# Editing a minibinder against a PPPDE peptidase domain-containing protein

The target is a PPPDE peptidase domain-containing protein from Hexamitinae, possibly just one domain of it: MPLPPYSMTWTVIPCLSHVVPFVGHMAIVDSTGLQYDFGGTNYVHQSRSETIFGEPCRYYQFNLTEEQKEKWDITINKWVREFEHQPYNFCSNNCHDFVVKILNEIGVDGKTNQSVPYLVAKYRFKMTKMKNFCC

The starting design is a 64-residue minibinder: SLFSSLLRFLRRRGRRMYRLREERGDDDGYTDEDVEEFVLEQVLFILFQIFIFYFYFFDDDDHQ

Predicted complex (target, then binder):
């Protein structure tokens, strides 16, 4: 049941994910398997099992350089502090923005300026299903 | 209805998230209005994702 370290997760929104597969909730997993997501209570949720919308159904484990691995947890914690106590906004300061800020600062796959739609298009359909097949 | 089921789900998740926030040692409570604001923001986020997806993919003639 441990979440894959150095990964991004995807949680489905019930009633919608079977119809609109691009609609979902993204989160980030640190080197220890702790998952972080931002979704509207003015704090960054932290859990080893669930996101704000429940247990994730998919993940993508990044192939990071050693330098990127060393920065991973620090970068996550930086953006946790930046997002904590900030108002959630569905279009300008949402869960995808949190994940994108982290991934761009790390420079995953050599990219530092990925947009939210680009990130979703690139990774959503490369993700691995979790064992419990909840999506 | 499908929409009613979504709202019930979102309310349940909102209440859970606010309770977890309180457990972090934060003395701030929450109100039903806070939960309803959470629900509204998530409904708007869902609609925004649908909207952005259609502009990102269908504003391109190739449907790429």

Two binder helices lie across a site made mostly of loops. Helix 1 meets the target's Pro14, Tyr43, Glu50, Ile52 and Phe53, while helix 2 runs from the target's Gly40 past Phe90 and His96 to Pro117.

All structures and binding effects here are computed, and none has been tested by experiment. Each mutant is made from, and compared with, the best design so far, called the baseline.

## R13E

Is predicted binding better after R13E, or not? It is worse. In helix 1, the binder's Arg13 forms a salt bridge with the target's Glu50, hydrogen-bonds to the backbone of Thr51 and Ile52, and rests on Phe53. Glutamate only grazes the last two, and probably suffers from placing a negative charge near Glu50.

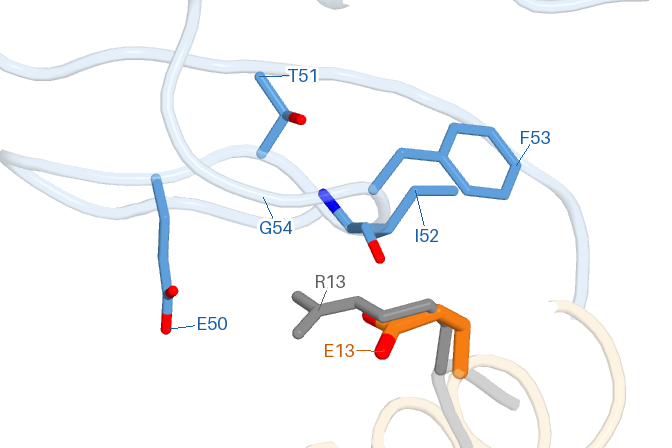
R13E near the target's Glu50, Ile52 and Phe53, with the old side chain gray, the new one orange and target residues blue. Here and below, any dashes link polar atoms that lie close in one sampled model; the text goes by what most predictions agree on, which may be fewer bonds.

## R16N, F38D and F45N

In what direction, if any, do R16N, F38D and F45N move predicted binding? Sharply downward. The binder's position 16 loses its salt bridge to the target's Glu50. In helix 2, Asp38 trades the target's Ile52 for hydrogen bonds to Thr41, and Asn45 bonds to the Phe90 backbone but leaves Cys95 and His96. The new polar contacts apparently cannot replace two rings and a charge pair.

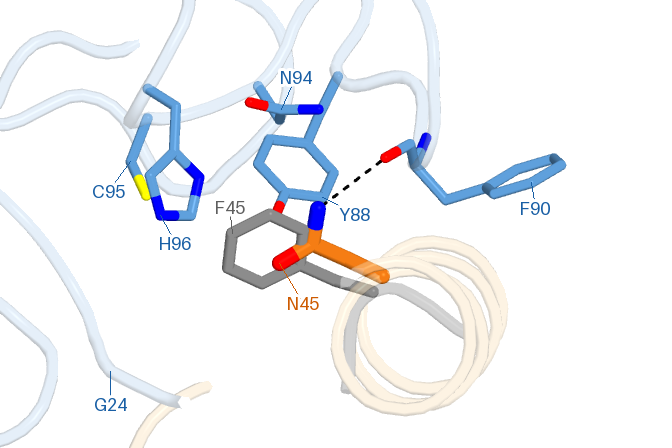
F45N among the target's Phe90, Asn94, Cys95 and His96.

## Y56F

How does modeled binding shift, if at all, with Y56F? It hardly shifts. Either ring at this position, late in the binder's helix 2, lies against the target's Pro117 and Tyr118, so the hydroxyl seems dispensable. The baseline keeps tyrosine.

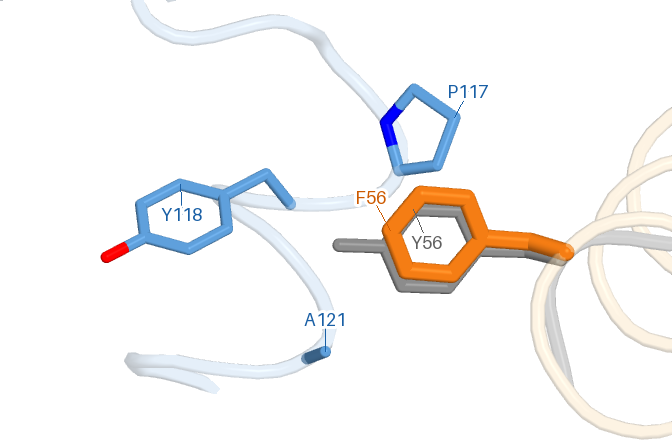
Y56F beside the target's Pro117, Tyr118 and Ala121.

## F38L

Does F38L improve the fit to the target? No, predicted binding worsens. The binder's Phe38 touches the target's Gly40 and Ile52, whereas leucine reaches only Gly40. Being hydrophobic is apparently not enough without the ring's reach.

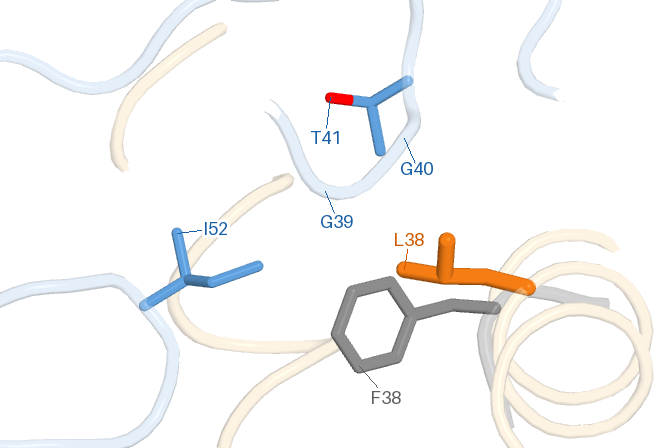
F38L near the target's Gly40 and Ile52.

## M17Y

Is predicted binding worse or better with M17Y? Better. In helix 1, the binder's Met17 contacts the target's His45 and Ile52 and makes a backbone hydrogen bond to Tyr43. Tyrosine gives up His45 and that bond, but nestles against Gly40, Tyr43 and Ile52 and bonds to the Thr41 backbone. A broad ring with a polar tip probably suits this mix of side chains and exposed backbone. This mutant becomes the baseline.

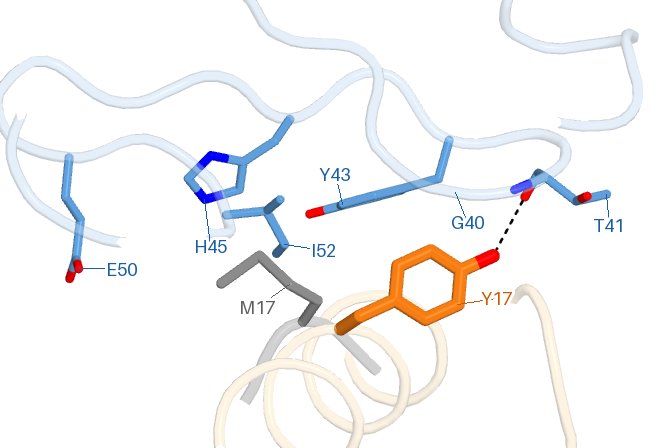
M17Y among the target's Gly40, Thr41, Tyr43 and Ile52.

## R13F, R24M and Q42E

Is binding expected to be better after R13F, R24M and Q42E? No, it is much worse, and the mutant has no reliably modeled placement. In the baseline, the binder's Arg13 and Arg24 pair with the target's Glu50 and Glu84, and Gln42 bonds to the Gly39 backbone. Removing two positive charges while adding a negative one may be the trouble, but the new contacts are unknown.

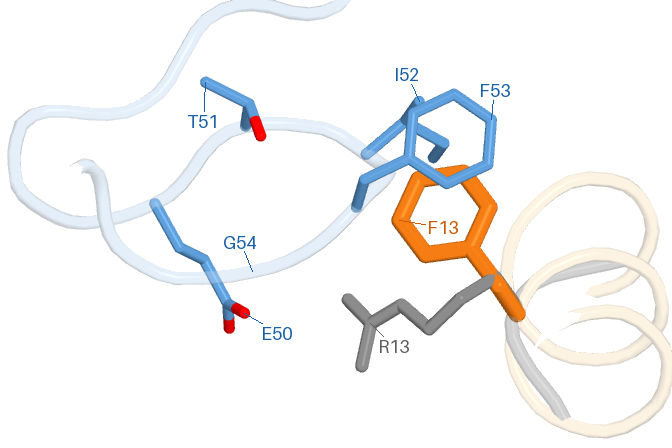
R13F, laid onto the earlier design's pose, near the target's Glu50, Ile52 and Phe53.

## R13I

Which way, if any, does R13I move predicted binding? It stays about level. Isoleucine loses arginine's salt bridge and backbone bond but sits against the target's Ile52 and Phe53, while the binder's Arg16 picks up backbone bonds to the target's Thr51 and Ile52. Nonpolar contact and a neighbor's help seem to compensate, so this salt bridge looks optional. Arg13 stays.

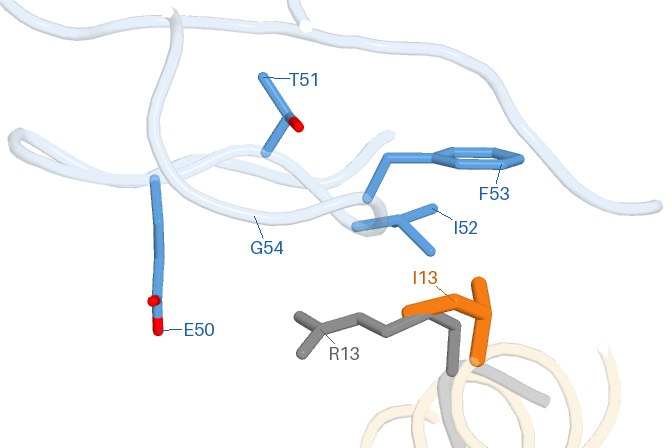
R13I beside the target's Glu50, Ile52 and Phe53.

## F9Y, L40R and F48Y

How does computed binding shift with F9Y, L40R and F48Y? It shifts upward. The binder's Tyr9 keeps phenylalanine's contacts with the target's Pro14 and Phe53, and adds Ile13 and a bond to the Phe53 backbone. Tyr48 stays on the target's Phe90 and Cys91 and adds a bond to the Cys91 backbone. The binder's position 40 has no lasting target contact before or after. This mutant cannot divide the credit, and all three edits enter the baseline.

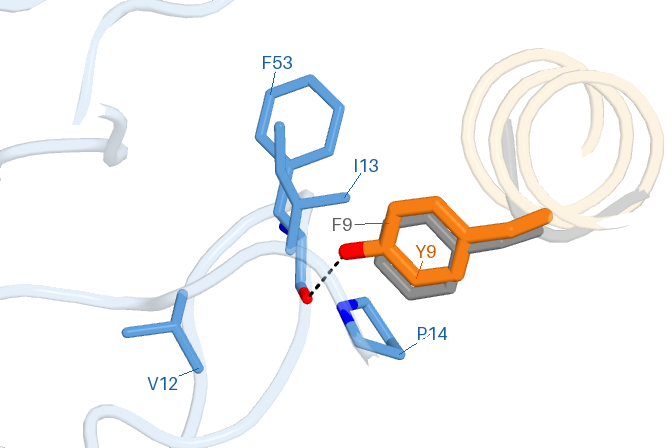
F9Y near the target's Ile13, Pro14 and Phe53.

## Y48F

Does Y48F improve the modeled fit? No, predicted binding is essentially unchanged. The binder's ring still covers the target's Phe90 and Cys91, and only the hydrogen bond goes. The preceding gain therefore probably comes from F9Y or L40R, with the contacts pointing toward F9Y. The baseline retains Tyr48.

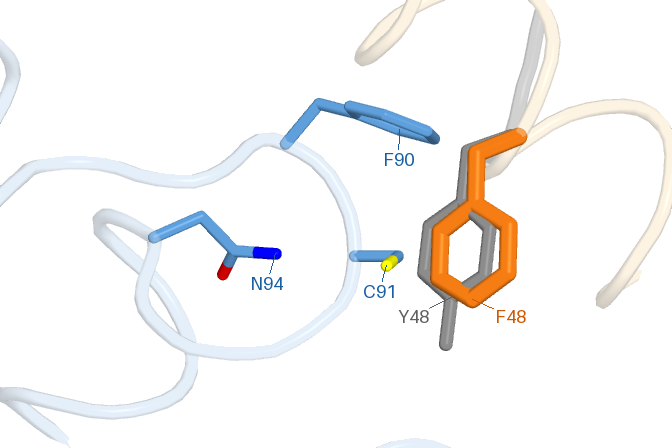
Y48F beside the target's Phe90 and Cys91.

## L2F, Y9H and Y48D

Is predicted binding worse or better with L2F, Y9H and Y48D? Far worse. The binder's Phe2 adds the target's Leu16 to the existing Cys15 contact. However, His9 keeps only the target's Pro14, and Asp48 only Phe90. Smaller, more polar side chains plausibly serve these two hydrophobic patches poorly, though their shares of the loss are unknown.

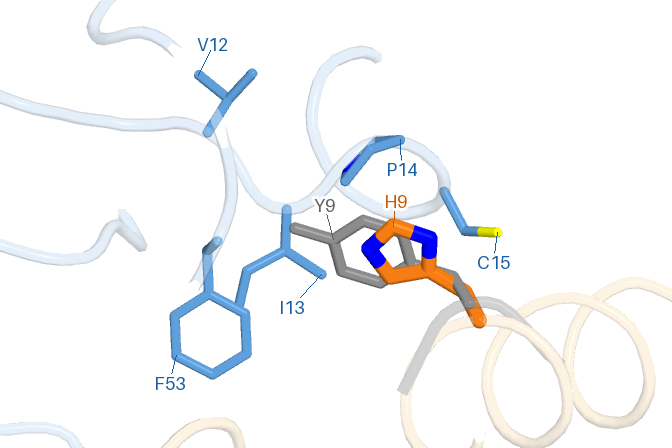
Y9H near the target's Ile13, Pro14 and Phe53.

## L2K, L10I and Y48V

Is modeled binding better after L2K, L10I and Y48V, or not? It is worse. The binder's Lys2 leaves the target's Cys15, Ile10 loses leucine's faint touch on Phe53, and Val48 holds Phe90 but not Cys91. Thinner nonpolar contact at several places may add up to the decline.

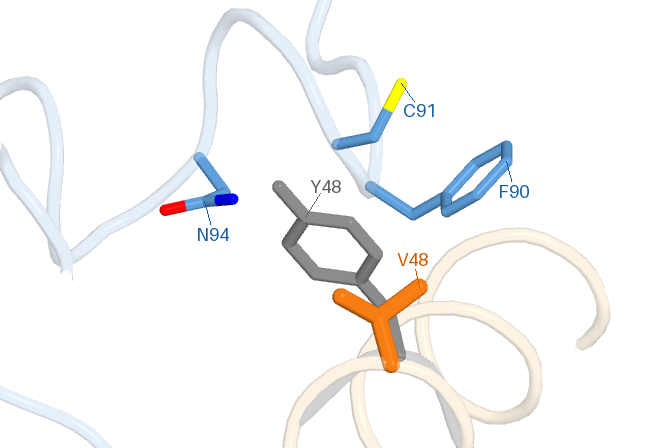
Y48V near the target's Phe90 and Cys91.

## F38N

In what direction does F38N move predicted binding, if at all? Steeply downward. In this baseline, the binder's Phe38 leans on the target's Phe53. Asparagine swaps that for a bond to the Gly39 backbone, and the binder's Glu41 loses its packing against the target's Asn89 and Phe90. As with F38L, the ring looks hard to replace, perhaps because it also helps seat helix 2.

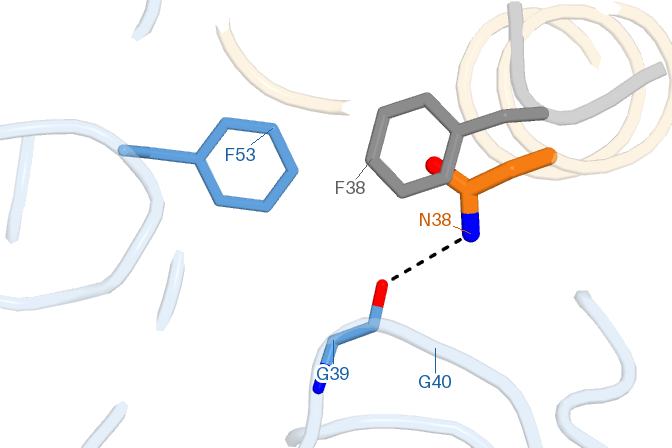
F38N near the target's Gly39, Gly40 and Phe53.

## R16K, F45L and Y56H

How does expected binding shift with R16K, F45L and Y56H? It falls. The binder's Lys16 only brushes the target's Glu50, where arginine forms a salt bridge. Leu45 keeps the target's Phe90 and Asn94 but not Cys95 or His96, and His56 keeps Pro117 but not Tyr118. Each new side chain is smaller, and lost reach may be the common cause.

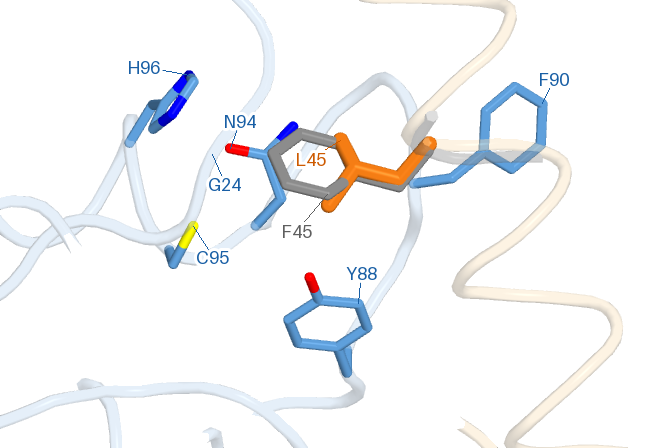
F45L among the target's Phe90, Asn94, Cys95 and His96.

## Y9V, F38W and F45Y

Do Y9V, F38W and F45Y improve complementarity? No, predicted binding worsens greatly. The binder's Val9 retains only the target's Pro14. Trp38 keeps the target's Phe53 and bonds to the Gly39 backbone, while Tyr45 keeps phenylalanine's contacts and bonds to His96 and the Gly24 backbone. The losses at position 9 are the visible suspect, but the enlarged side chains could also carry a cost.

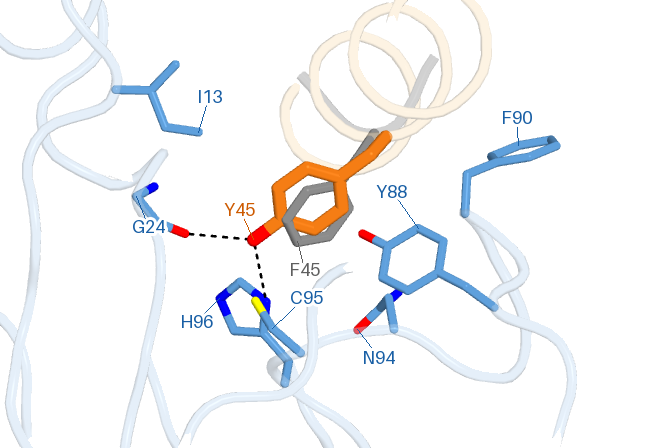
F45Y among the target's Gly24, Phe90, Asn94 and His96.

## Q42H

Is computed binding worse or better with Q42H? Neither; it is about the same. Like the binder's Gln42, histidine bonds to the target's Gly39 backbone and contacts Phe53 and Tyr88. It adds a bond to Tyr88, perhaps offset by backbone bonds lost from the binder's Tyr48 and Gln49. Either hydrogen-bond donor seems to fit, and Gln42 remains.

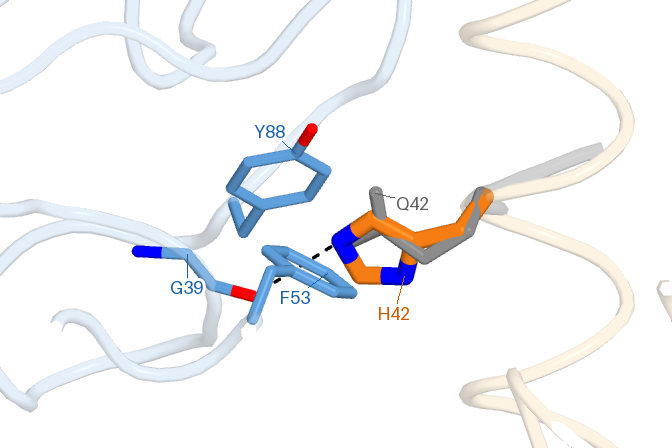
Q42H among the target's Gly39, Phe53 and Tyr88.

## R13K, L20F and F38L

Is predicted binding better after R13K, L20F and F38L? No, it is far worse. The binder's Lys13 stays on the target's Phe53 but drops the Ile52 backbone bond. Phe20 meets the target's Tyr43 and His45, just as leucine does. Leu38 leaves the target's Phe53 and only skims Gly39 and Gly40. F38L is unfavorable alone on an earlier baseline, so it likely contributes here.

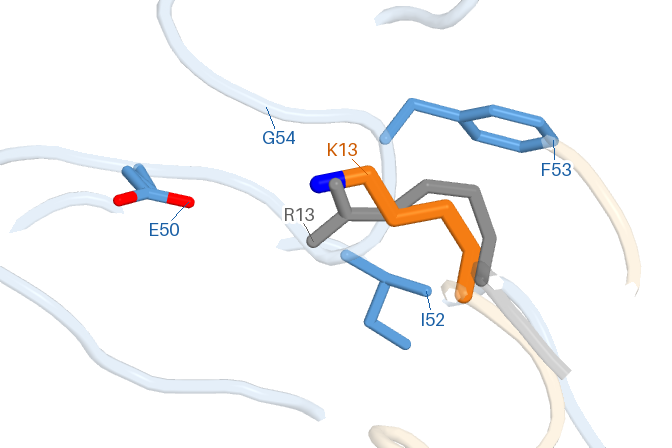
R13K near the target's Glu50, Ile52 and Phe53.

## Q42M, L44I and Y48M

Where, if anywhere, do Q42M, L44I and Y48M move predicted binding? Well downward. The binder's Met42 keeps the target's Phe53 and Tyr88 but cannot donate the bond to Gly39. Ile44 still touches the target's Phe90, and Met48 covers Phe90 and Cys91 without tyrosine's bond. The binder's Glu41 also loses the target's Tyr88, Asn89 and Phe90 backbone, suggesting that helix 2 sits less securely on that loop.

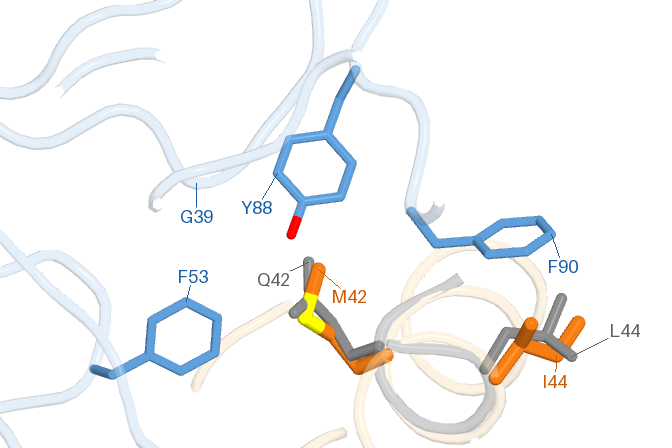
Q42M and L44I near the target's Gly39, Phe53, Tyr88 and Phe90.

## Y9E

How does modeled binding shift with Y9E? It drops sharply. Glutamate at the binder's position 9 holds only the target's Pro14, giving up Ile13, Phe53 and the backbone bond. This lone edit supports the idea that the hydrophobic patch favors a large ring over a charge, in keeping with the mutants carrying histidine or valine here.

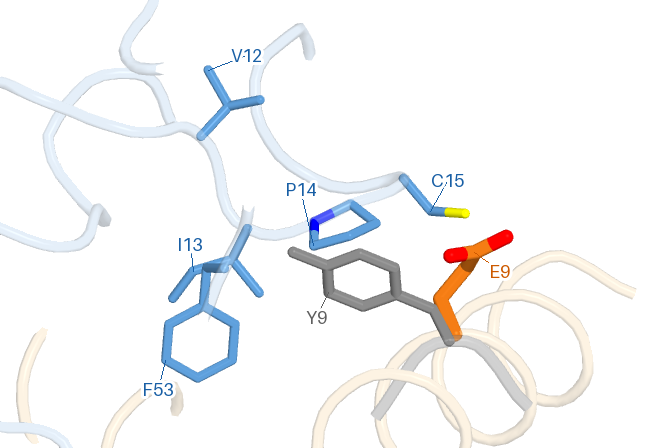
Y9E near the target's Ile13, Pro14 and Phe53.

## Y17V, L20T and F45L

Do Y17V, L20T and F45L improve the fit? No, predicted binding is much weaker. The binder's Val17 touches the target's Thr41 and Ile52 but loses Gly40, Tyr43 and the backbone bond. Thr20 leaves the target's His45 and scarcely reaches Tyr43, and Leu45 again misses Cys95 and His96. Together, the smaller side chains probably leave both helices underpacked.

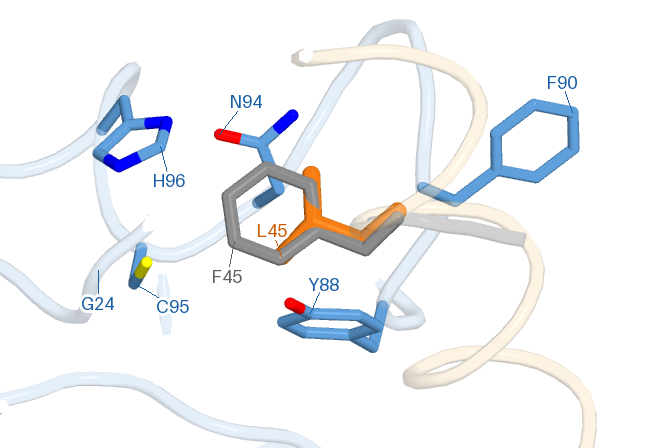
F45L near the target's Phe90, Asn94, Cys95 and His96.

## The resulting design

The best design carries F9Y, M17Y, L40R and F48Y: SLFSSLLRYLRRRGRRYYRLREERGDDDGYTDEDVEEFVREQVLFILYQIFIFYFYFFDDDDHQ

It is predicted to bind far better than the starting design, and its interface is modeled with confidence.

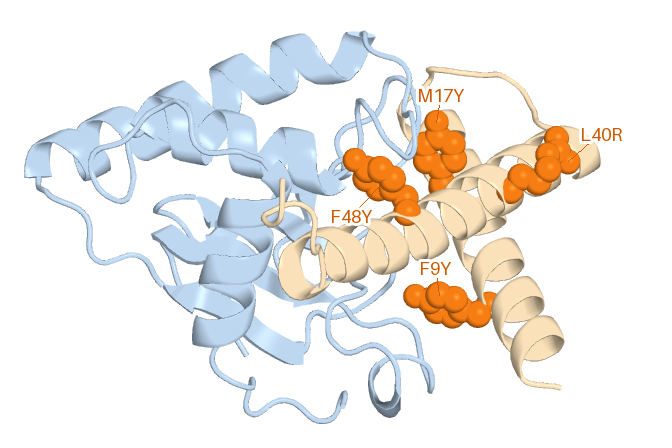
The whole final complex, with the target pale blue, the binder pale orange and side chains that differ from the start as orange spheres.

## What this target wants

On helix 1, the predictions favor tyrosine at binder positions 9 and 17, where a ring covers nonpolar surface and a hydroxyl can reach the target's backbone. Position 13 accepts arginine or isoleucine against the target's Phe53. The binder's Arg16 and Arg24, paired with the target's Glu50 and Glu84, and its Leu20, on Tyr43 and His45, seem worth keeping, although they change only alongside other edits.

On helix 2, the predictions favor phenylalanine at position 38 and, less certainly, at 45, which spans the target's Phe90, Asn94, Cys95 and His96. Position 42 takes glutamine or histidine as a donor to the target's Gly39. Positions 48 and 56 do about equally well with phenylalanine or tyrosine.

The predictions disfavor glutamate at binder positions 9 and 13, and shrinking the interface's aromatic side chains. An added hydrogen bond does not appear to repay the loss of a well-seated ring.